# Substitutions in an antibody Fv against the Dr hemagglutinin structural subunit

The target is the Dr hemagglutinin structural subunit of Escherichia coli: GFTPSGTTGTTKLTVTEECQVRVGDLTVAKTRGQLTDAAPIGPVTVQALGCDARQVALKADTDNFEQGKFFLISDNNRDKLYVNIRPTDNSAWTTDNGVFYKNDVGSWGGIIGIYVDGQQTNTPPGNYTLTLTGGYWAK

The starting Fv, its heavy (H:) and light (L:) chains each numbered sequentially: VH: QVQLVQSGAEVKKPGASVKVSCKASGYISEFDQIHWVRQAPGQGLEWMGYIFIFIGYTKYNEKFKGKATMTSDTSASTAYMELSSLRSDDTAVYYCARQDEETHSLEYWGQGTTVTVSS VL: DIVMTQSPSTLSASVGDRVTITCKASQSVYKYVAWYQQKPGKAPKLLISDASSLQSGVPSRFSGSGSGTEFTLTISSLQPDDFATYFCQQNKDYPYTFGQGTKLEIK

Here is the predicted structure of the unmutated complex.
Amino acid sequence: GFTPSGTTGTTKLTVTEECQVRVGDLTVAKTRGQLTDAAPIGPVTVQALGCDARQVALKADTDNFEQGKFFLISDNNRDKLYVNIRPTDNSAWTTDNGVFYKNDVGSWGGIIGIYVDGQQTNTPPGNYTLTLTGGYWAK
Amino acid sequence: QVQLVQSGAEVKKPGASVKVSCKASGYISEFDQIHWVRQAPGQGLEWMGYIFIFIGYTKYNEKFKGKATMTSDTSASTAYMELSSLRSDDTAVYYCARQDEETHSLEYWGQGTTVTVSS
Amino acid sequence: DIVMTQSPSTLSASVGDRVTITCKASQSVYKYVAWYQQKPGKAPKLLISDASSLQSGVPSRFSGSGSGTEFTLTISSLQPDDFATYFCQQNKDYPYTFGQGTKLEIK
Repeated sequence: GFTPSGTTGTTKLTVTEECQVRVGDLTVAKTRGQLTDAAPIGPVTVQALGCDARQVALKADTDNFEQGKFFLISDNNRDKLYVNIRPTDNSAWTTDNGVFYKNDVGSWGGIIGIYVDGQQTNTPPGNYTLTLTGGYWAK
Repeated sequence: QVQLVQSGAEVKKPGASVKVSCKASGYISEFDQIHWVRQAPGQGLEWMGYIFIFIGYTKYNEKFKGKATMTSDTSASTAYMELSSLRSDDTAVYYCARQDEETHSLEYWGQGTTVTVSS
Repeated sequence: DIVMTQSPSTLSASVGDRVTITCKASQSVYKYVAWYQQKPGKAPKLLISDASSLQSGVPSRFSGSGSGTEFTLTISSLQPDDFATYFCQQNKDYPYTFGQGTKLEIK
């Protein structure tokens, strides 16, 4: 029979999807008066590798999307700053229930612009956050 | 009003490199995207790629990867394009152009920089 | 790469003529075509964006039409200032590509 007489080794393997979509961080400051309709908040980098057969997608956290609209949420969860998300090129994208996805398959690298949606110059001062997770569309 | 001013003409020998500058004046936004377009003598226009000046993000036409390197200096509102290992067929006028944010068409153009590569 | 094919390569015309330049894409580019005018020794000038939207300051005798794979630039009554080379460009997908150009010459 087997008698233990040594140490244990472990083998770990992480298996991932081939398509990897990285979403860059953006930290910016705006005054209330700058929050006019269509005003730019800033550029978000997106890099998709290994996605030739996939539709690149960005998914907003559930706390950042409601009734067809994206928004940044204040730290106390009381105030919203509504935004539009658009590519900075002519690639075609669709929004479906908090997921912003590219209509055509293929690895895509570029900049997604975040823009104020509607006049919001009365937004209370504070820290506002939108969280986007990179992935691919399969529904 | 946006204006793009490029550096002056260059004459280079094969194997050298050259760095062309493109200074943007007027309003500069976080979305300023400068494209580079080349035109060989008597030929049409050829898109080389672009750079977002503010964040330094670049996209290249695959044809020019390894030949062209685009950089920016945000504090100077200037985009640069360096061409390496110059050959006689790199002789061309090199334009920079600013993309319109809504249509993504090339609305404002620099005056062009002539690069001549001769032995 | 999306190939943009212009016709004709050279066009001879007289002042007052109506001229049309055609640009065909090797695959659909929807409306994402721009037209540029270039005079010798000068940078290109944007005339039309999104197939048909006339740029500010461009004379109304210039117009564009088309969608999908076929596009036209029309000059309704040619003026002396219009003799130049014209380029179409698709900006739907990377790499962006230009047509080979159409040289418009005085007859």

All structures and binding outcomes here are computational predictions, and none has been measured.

## Candidate 1: L:K92→G

In the starting design, our first reference, L:K92 of CDR-L3 forms a salt bridge with target D104 (target residues carry no prefix). With glycine in place, predicted binding stays level, and the reference is unchanged.

Glycine only grazes N90 and S91, while H:F54 gains contact with P43 and H:H104 a hydrogen bond to the D89 backbone. The salt bridge appears dispensable, as solvent-exposed ion pairs often are.

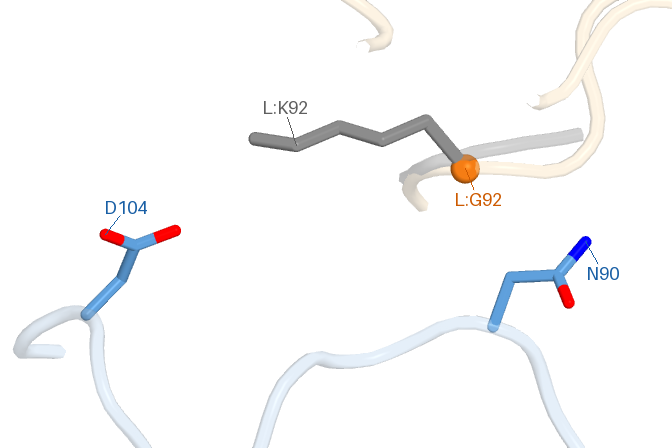
L:K92→G near N90 and D104, with the old side chain gray, the new residue orange and target residues blue. Throughout, dashed lines are the polar contacts of just the one model drawn; the text goes by what most predictions agree on, which may be fewer bonds.

## Candidate 2: H:F31→L + L:N91→Y + L:K92→Y

H:F31 of CDR-H1 lies against P40, G42, P43, T88, G113 and Y115. In CDR-L3, L:N91 hydrogen-bonds to N90 through backbone and side chain, and L:K92 pairs with D104. Together the substitutions likely leave complex formation unaffected, and they are set aside.

Leucine covers the same patch except T88. L:Y91 keeps the backbone bond and rests against N90, while L:Y92 brushes N90 and D104. L:Y94 loses its hydrogen bond to D89, but new bonds from H:E101 to Y115 and H:H104 to the D89 backbone may compensate.

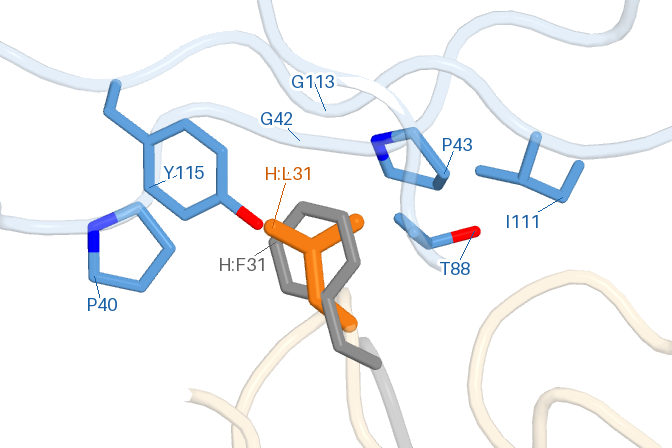
H:F31→L with target P40, G42, P43, T88, G113 and Y115.

## Candidate 3: H:F31→V

Here H:F31 changes alone, on its patch of prolines, glycines, T88 and Y115. The sequence containing valine is predicted to bind with unchanged tightness, so the reference stands.

Valine reaches P40, G42, P43 and Y115 but not T88 or G113. H:S29 now meets P40, and H:H104 bonds to the D89 backbone. The patch seems to accept nonpolar side chains without requiring a ring.

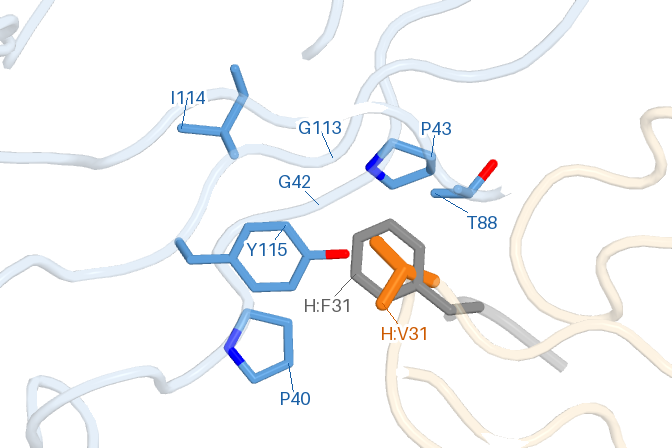
H:F31→V among target P40, G42, P43, T88, G113 and Y115.

## Candidate 4: L:Y32→H

L:Y32 of CDR-L1 rests against N90 in a target loop. With histidine in place, predicted binding rises, and this candidate becomes the reference.

Histidine keeps the packing and adds a hydrogen bond to N90, while H:H104 gains one to the T88 backbone. A compact ring able to donate or accept hydrogen bonds plausibly suits the asparagine amide better than tyrosine does.

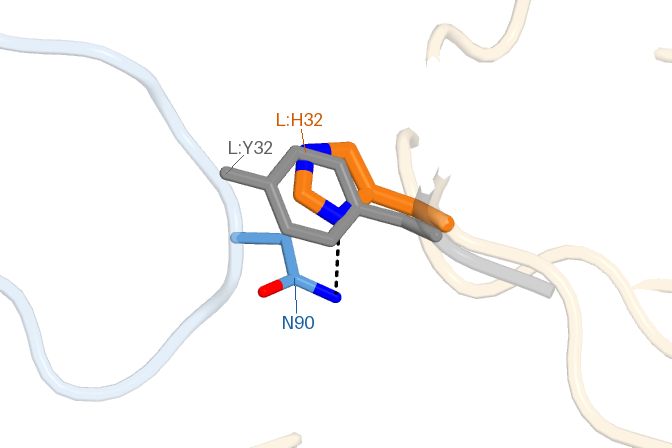
L:Y32→H beside target N90.

## Candidate 5: H:F52→L

H:F52 of CDR-H2 contacts T88 and the strand residue I111. Leucine likely leaves complex formation unaffected and is not adopted here.

It keeps I111 and trades T88 for P43. Meanwhile H:I55 leaves P43, and the hydrogen bonds from H:Q33 to the T88 backbone and L:H32 to N90 disappear. Exchanging one hydrophobic contact for another may be neutral, but the contacts do not explain why the other losses cost nothing.

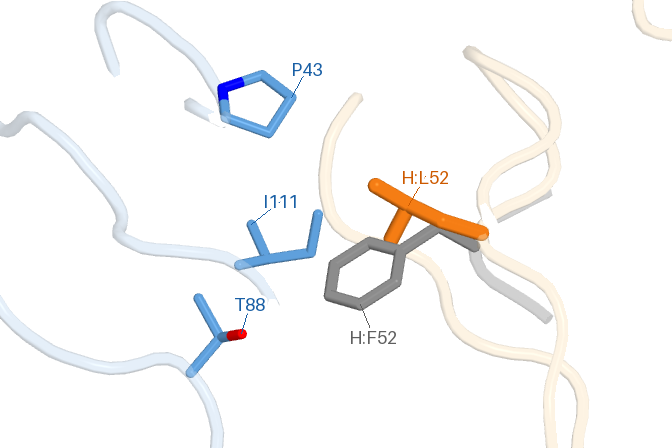
H:F52→L with target P43, T88 and I111.

## Candidate 6: H:Q99→Y

H:Q99 of CDR-H3 hydrogen-bonds to the T88 backbone. The sequence containing tyrosine is expected to bind about as tightly as the reference, which is retained.

Tyrosine only skims T88, D89 and N90, and H:F31 and H:H104 lose their hold on T88. However, H:E101 now contacts T88 and hydrogen-bonds to Y115, which may balance the losses.

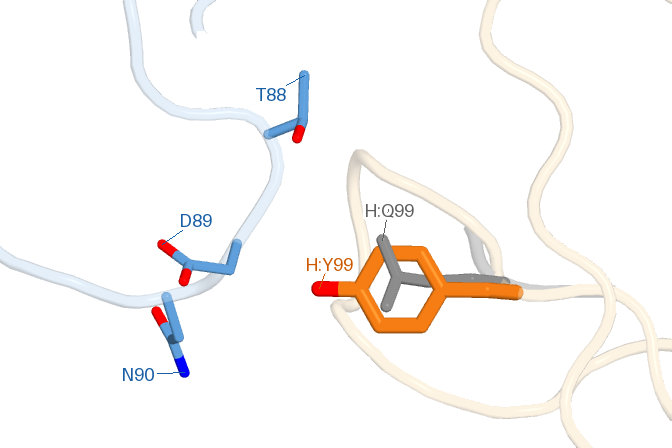
H:Q99→Y beside target T88, D89 and N90.

## Candidate 7: H:Y57→T + L:H32→S + L:Y94→R

H:Y57 of CDR-H2 lies across T45, G110 and I111 and hydrogen-bonds to the backbone of G109 and G110. L:H32 and L:Y94 pack against and hydrogen-bond to N90 and D89, respectively. With these substitutions in place, predicted binding falls sharply, and they are discarded.

The complex cannot be modelled reliably, so the new contacts are unknown. Removing rings from both the strand and loop contacts probably costs too much packing, though no single substitution can be blamed.

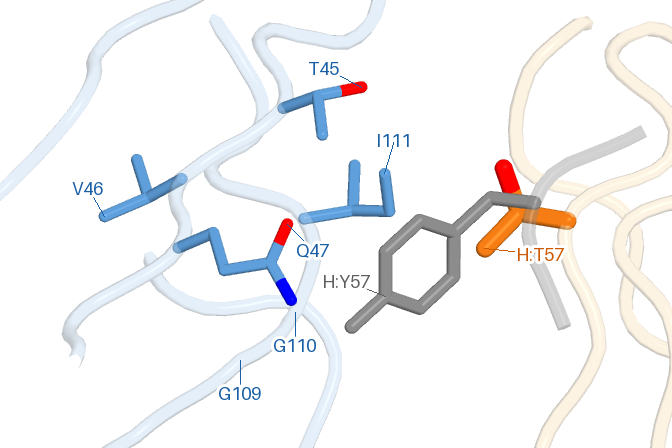
H:Y57→T with target T45, G109, G110 and I111.

## Candidate 8: H:Y57→F + L:H32→Y

This pair removes the hydroxyl of H:Y57, which bonds to the G109 and G110 backbone, and restores tyrosine in place of L:H32 against N90. It likely disfavors complex formation, and the reference stays.

Phenylalanine still covers T45, G110 and I111, and L:Y32 still meets N90, but neither makes hydrogen bonds to the target. Undoing the gain of candidate 4 could explain the decline alone, so the value of the H:Y57 hydroxyl remains uncertain.

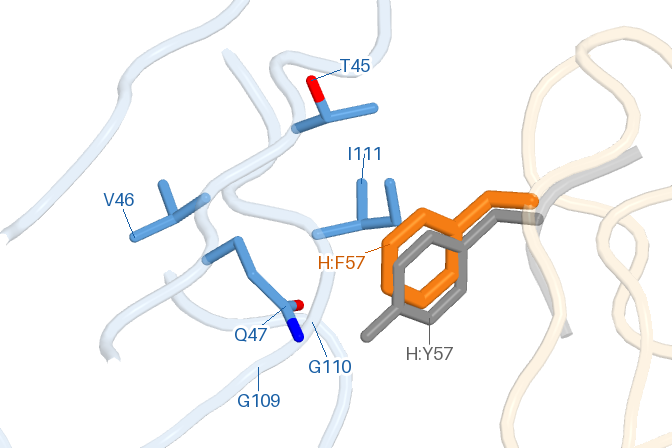
H:Y57→F with target T45, G109, G110 and I111.

## Candidate 9: H:T103→Q + H:H104→Y + L:K92→R

In CDR-H3, H:T103 grazes N90, while H:H104 lies along T88, D89 and N90 and bonds to the backbone of T88 and D89. L:K92 pairs with D104. The sequence containing these substitutions is predicted to bind no more or less tightly and is not kept.

H:Q103 remains peripheral, and L:R92 preserves the salt bridge. H:Y104 covers the same loop but bonds to the P87 backbone, while H:F31 and H:Q33 lose their T88 contacts. Another polar ring apparently can serve at H:104.

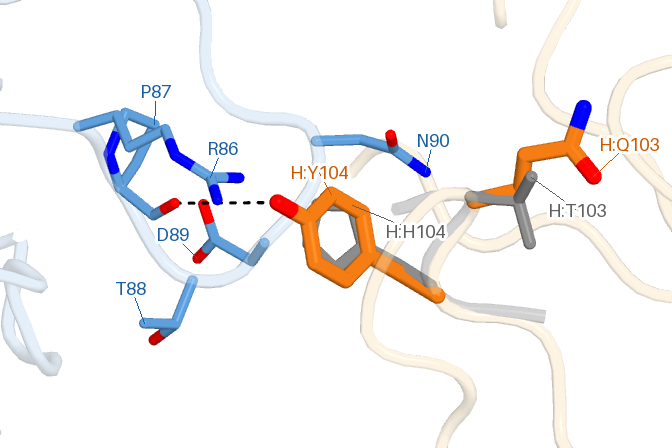
H:T103→Q + H:H104→Y along target R86 to N90.

## Candidate 10: H:Y57→N + H:H104→Q

H:Y57 engages T45 and the G109 to I111 strand, and H:H104 the T88 to N90 loop. With amides in their place, predicted binding falls steeply, and the reference is retained.

No dependable model of the complex emerges. Amides can form hydrogen bonds but offer less packing surface than rings, which may be the reason. As in candidate 7, the ring at H:57 is lost alongside another change, so its share is unresolved.

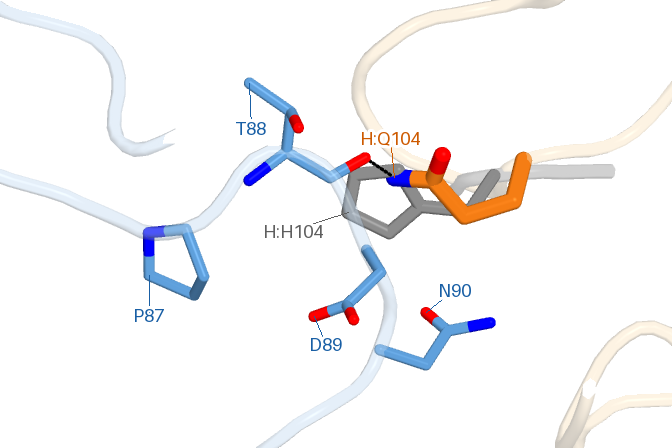
H:H104→Q beside target P87, T88, D89 and N90.

## Candidate 11: H:F31→M + L:Y96→W

H:F31 occupies the patch around P43 and Y115, and L:Y96 of CDR-L3 makes only glancing contact with D89. The pair likely favors complex formation and is carried forward in the new reference.

Methionine contacts P40, G42, P43, G113 and Y115 but not T88. Tryptophan has no lasting target contact, and H:H104 loses its bond to the T88 backbone. Flexible methionine may fit the patch more closely, or tryptophan may brace neighboring binder loops; the contacts cannot decide.

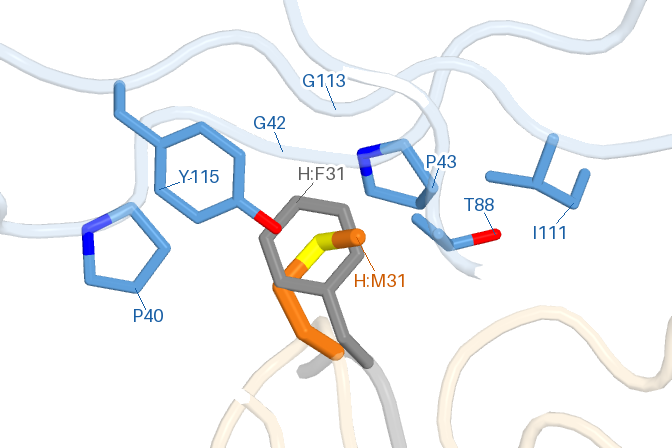
H:F31→M among target P40, G42, P43, T88, G113 and Y115.

## Candidate 12: H:S29→N + H:Q33→I + L:S52→T

In CDR-H1, H:S29 brushes P40 and H:Q33 bonds to the T88 backbone, while L:S52 of CDR-L2 has no stable target contact. The sequence containing these substitutions is expected to bind with unchanged tightness, so the reference stands.

H:N29 settles against P40, H:I33 only grazes T88, and L:T52 stays disengaged. H:I55 gains contact with I111, and H:H104 regains its T88 backbone bond, possibly replacing the one glutamine supplied.

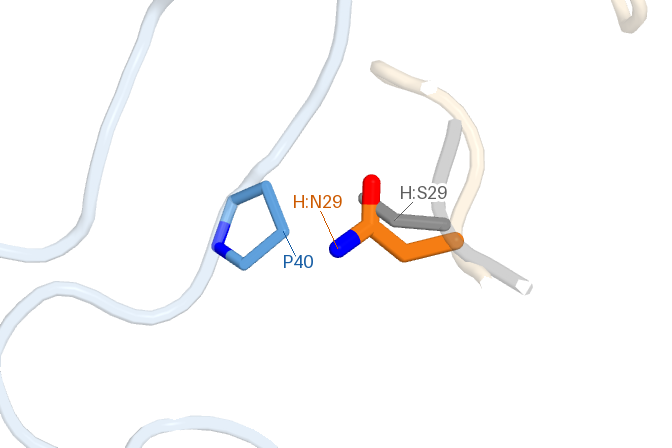
H:S29→N beside target P40.

## Candidate 13: L:H32→E

L:H32 rests against N90 and hydrogen-bonds to it. With glutamate in place, predicted binding falls, and histidine is kept.

Glutamate makes the same kinds of contact with N90, although H:H104 loses its bond to the D89 backbone. A hydrogen bond from L:32 therefore seems insufficient. A carboxylate is costly to desolvate and may be repelled by D89 in the same loop.

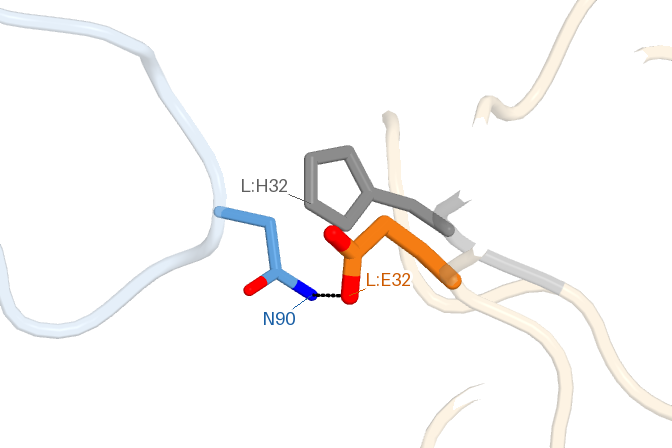
L:H32→E beside target N90.

## Candidate 14: H:Q99→S + L:K92→T

H:Q99 bonds to the T88 backbone, while L:K92 in this reference merely skims N90. The pair likely disfavors complex formation and is dropped.

Serine has no persistent target contact, and threonine stays marginal. New hydrogen bonds from the H:T103 backbone to N90 and from H:H104 to the T88 backbone do not make up the difference. Since L:92 tolerates other changes, serine is the likelier cause. Tyrosine at H:99 also loses the bond without penalty, so side-chain size may matter more than the bond itself.

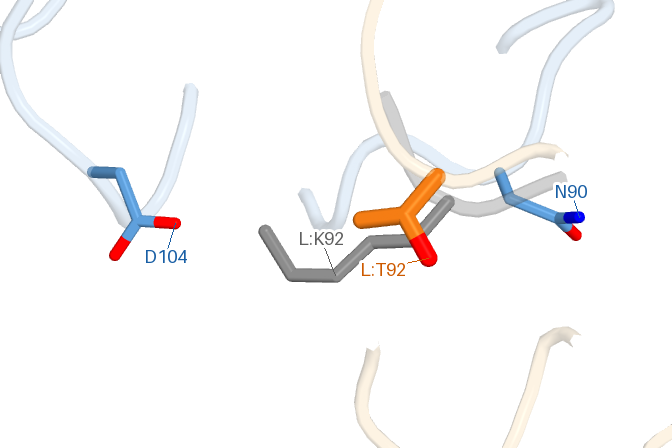
L:K92→T near target N90 and D104.

## Candidate 15: H:Q33→I + H:F52→L + L:Y30→S

H:Q33 bonds to the T88 backbone, H:F52 contacts T88 and I111, and L:Y30 of CDR-L1 has no stable target contact. The sequence containing these substitutions is predicted to bind slightly more tightly and becomes the reference.

H:L52 lies against P43 and I111, and H:I33 against T88, while L:S30 remains disengaged. H:H104 gains a hydrogen bond to N90, and H:M31 loses P40. Neither heavy-chain substitution brings a gain in its earlier candidate, so isoleucine may be filling room that phenylalanine vacates beside T88. An indirect contribution from L:S30 cannot be excluded.

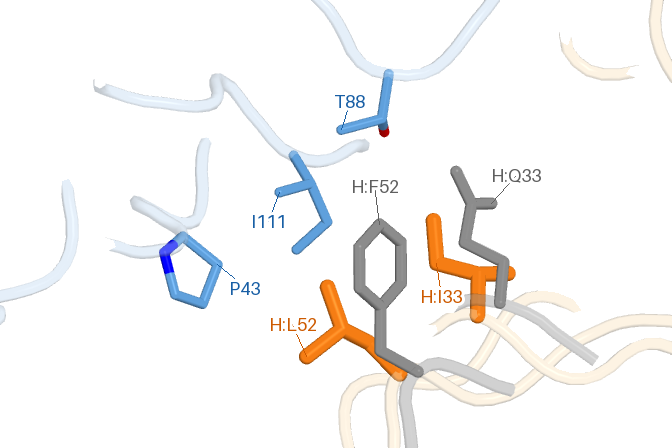
H:Q33→I + H:F52→L with target P43, T88 and I111.

## H:F31→M + H:Q33→I + H:F52→L + L:Y30→S + L:Y32→H + L:Y96→W

The best design combines candidates 4, 11 and 15 and is predicted to bind far better than the starting Fv: VH: QVQLVQSGAEVKKPGASVKVSCKASGYISEMDIIHWVRQAPGQGLEWMGYILIFIGYTKYNEKFKGKATMTSDTSASTAYMELSSLRSDDTAVYYCARQDEETHSLEYWGQGTTVTVSS VL: DIVMTQSPSTLSASVGDRVTITCKASQSVSKHVAWYQQKPGKAPKLLISDASSLQSGVPSRFSGSGSGTEFTLTISSLQPDDFATYFCQQNKDYPWTFGQGTKLEIK

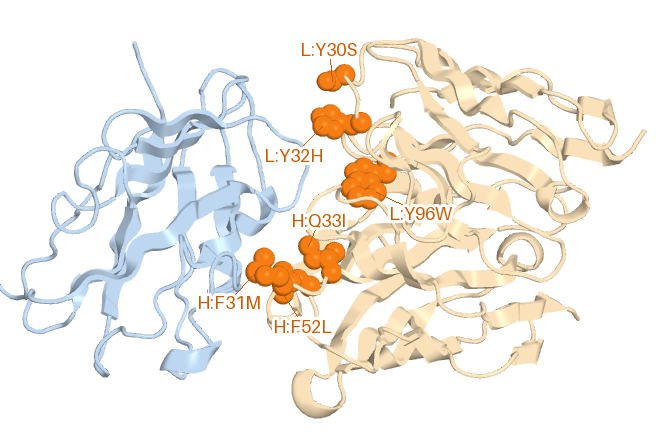
The final complex, with the target pale blue, the binder pale orange and side chains that differ from the start as orange spheres.

On the target's strands, the predictions favor nonpolar side chains. H:M31 covers G42, P43, G113 and Y115, while H:L52, H:F54 and H:I55 gather around P43. An aromatic ring at H:57, with tyrosine the safest choice, lies across T45, G110 and I111. H:K59 bonds to the G109 backbone and H:E30 pairs with K30, though neither is tested by substitution.

At the T88 to N90 loop, the predictions favor mostly uncharged, polar partners: L:H32 and L:N91 at N90, L:Y94 against D89, histidine or tyrosine at H:104, and a sizeable residue such as glutamine at H:99. Isoleucine at H:33 appears to suit T88 when H:52 is leucine, and L:92 is permissive.

They disfavor glutamate at L:32 and probably a short side chain at H:99. Most strongly, they disfavor losing the ring at H:57 together with rings that face the loop.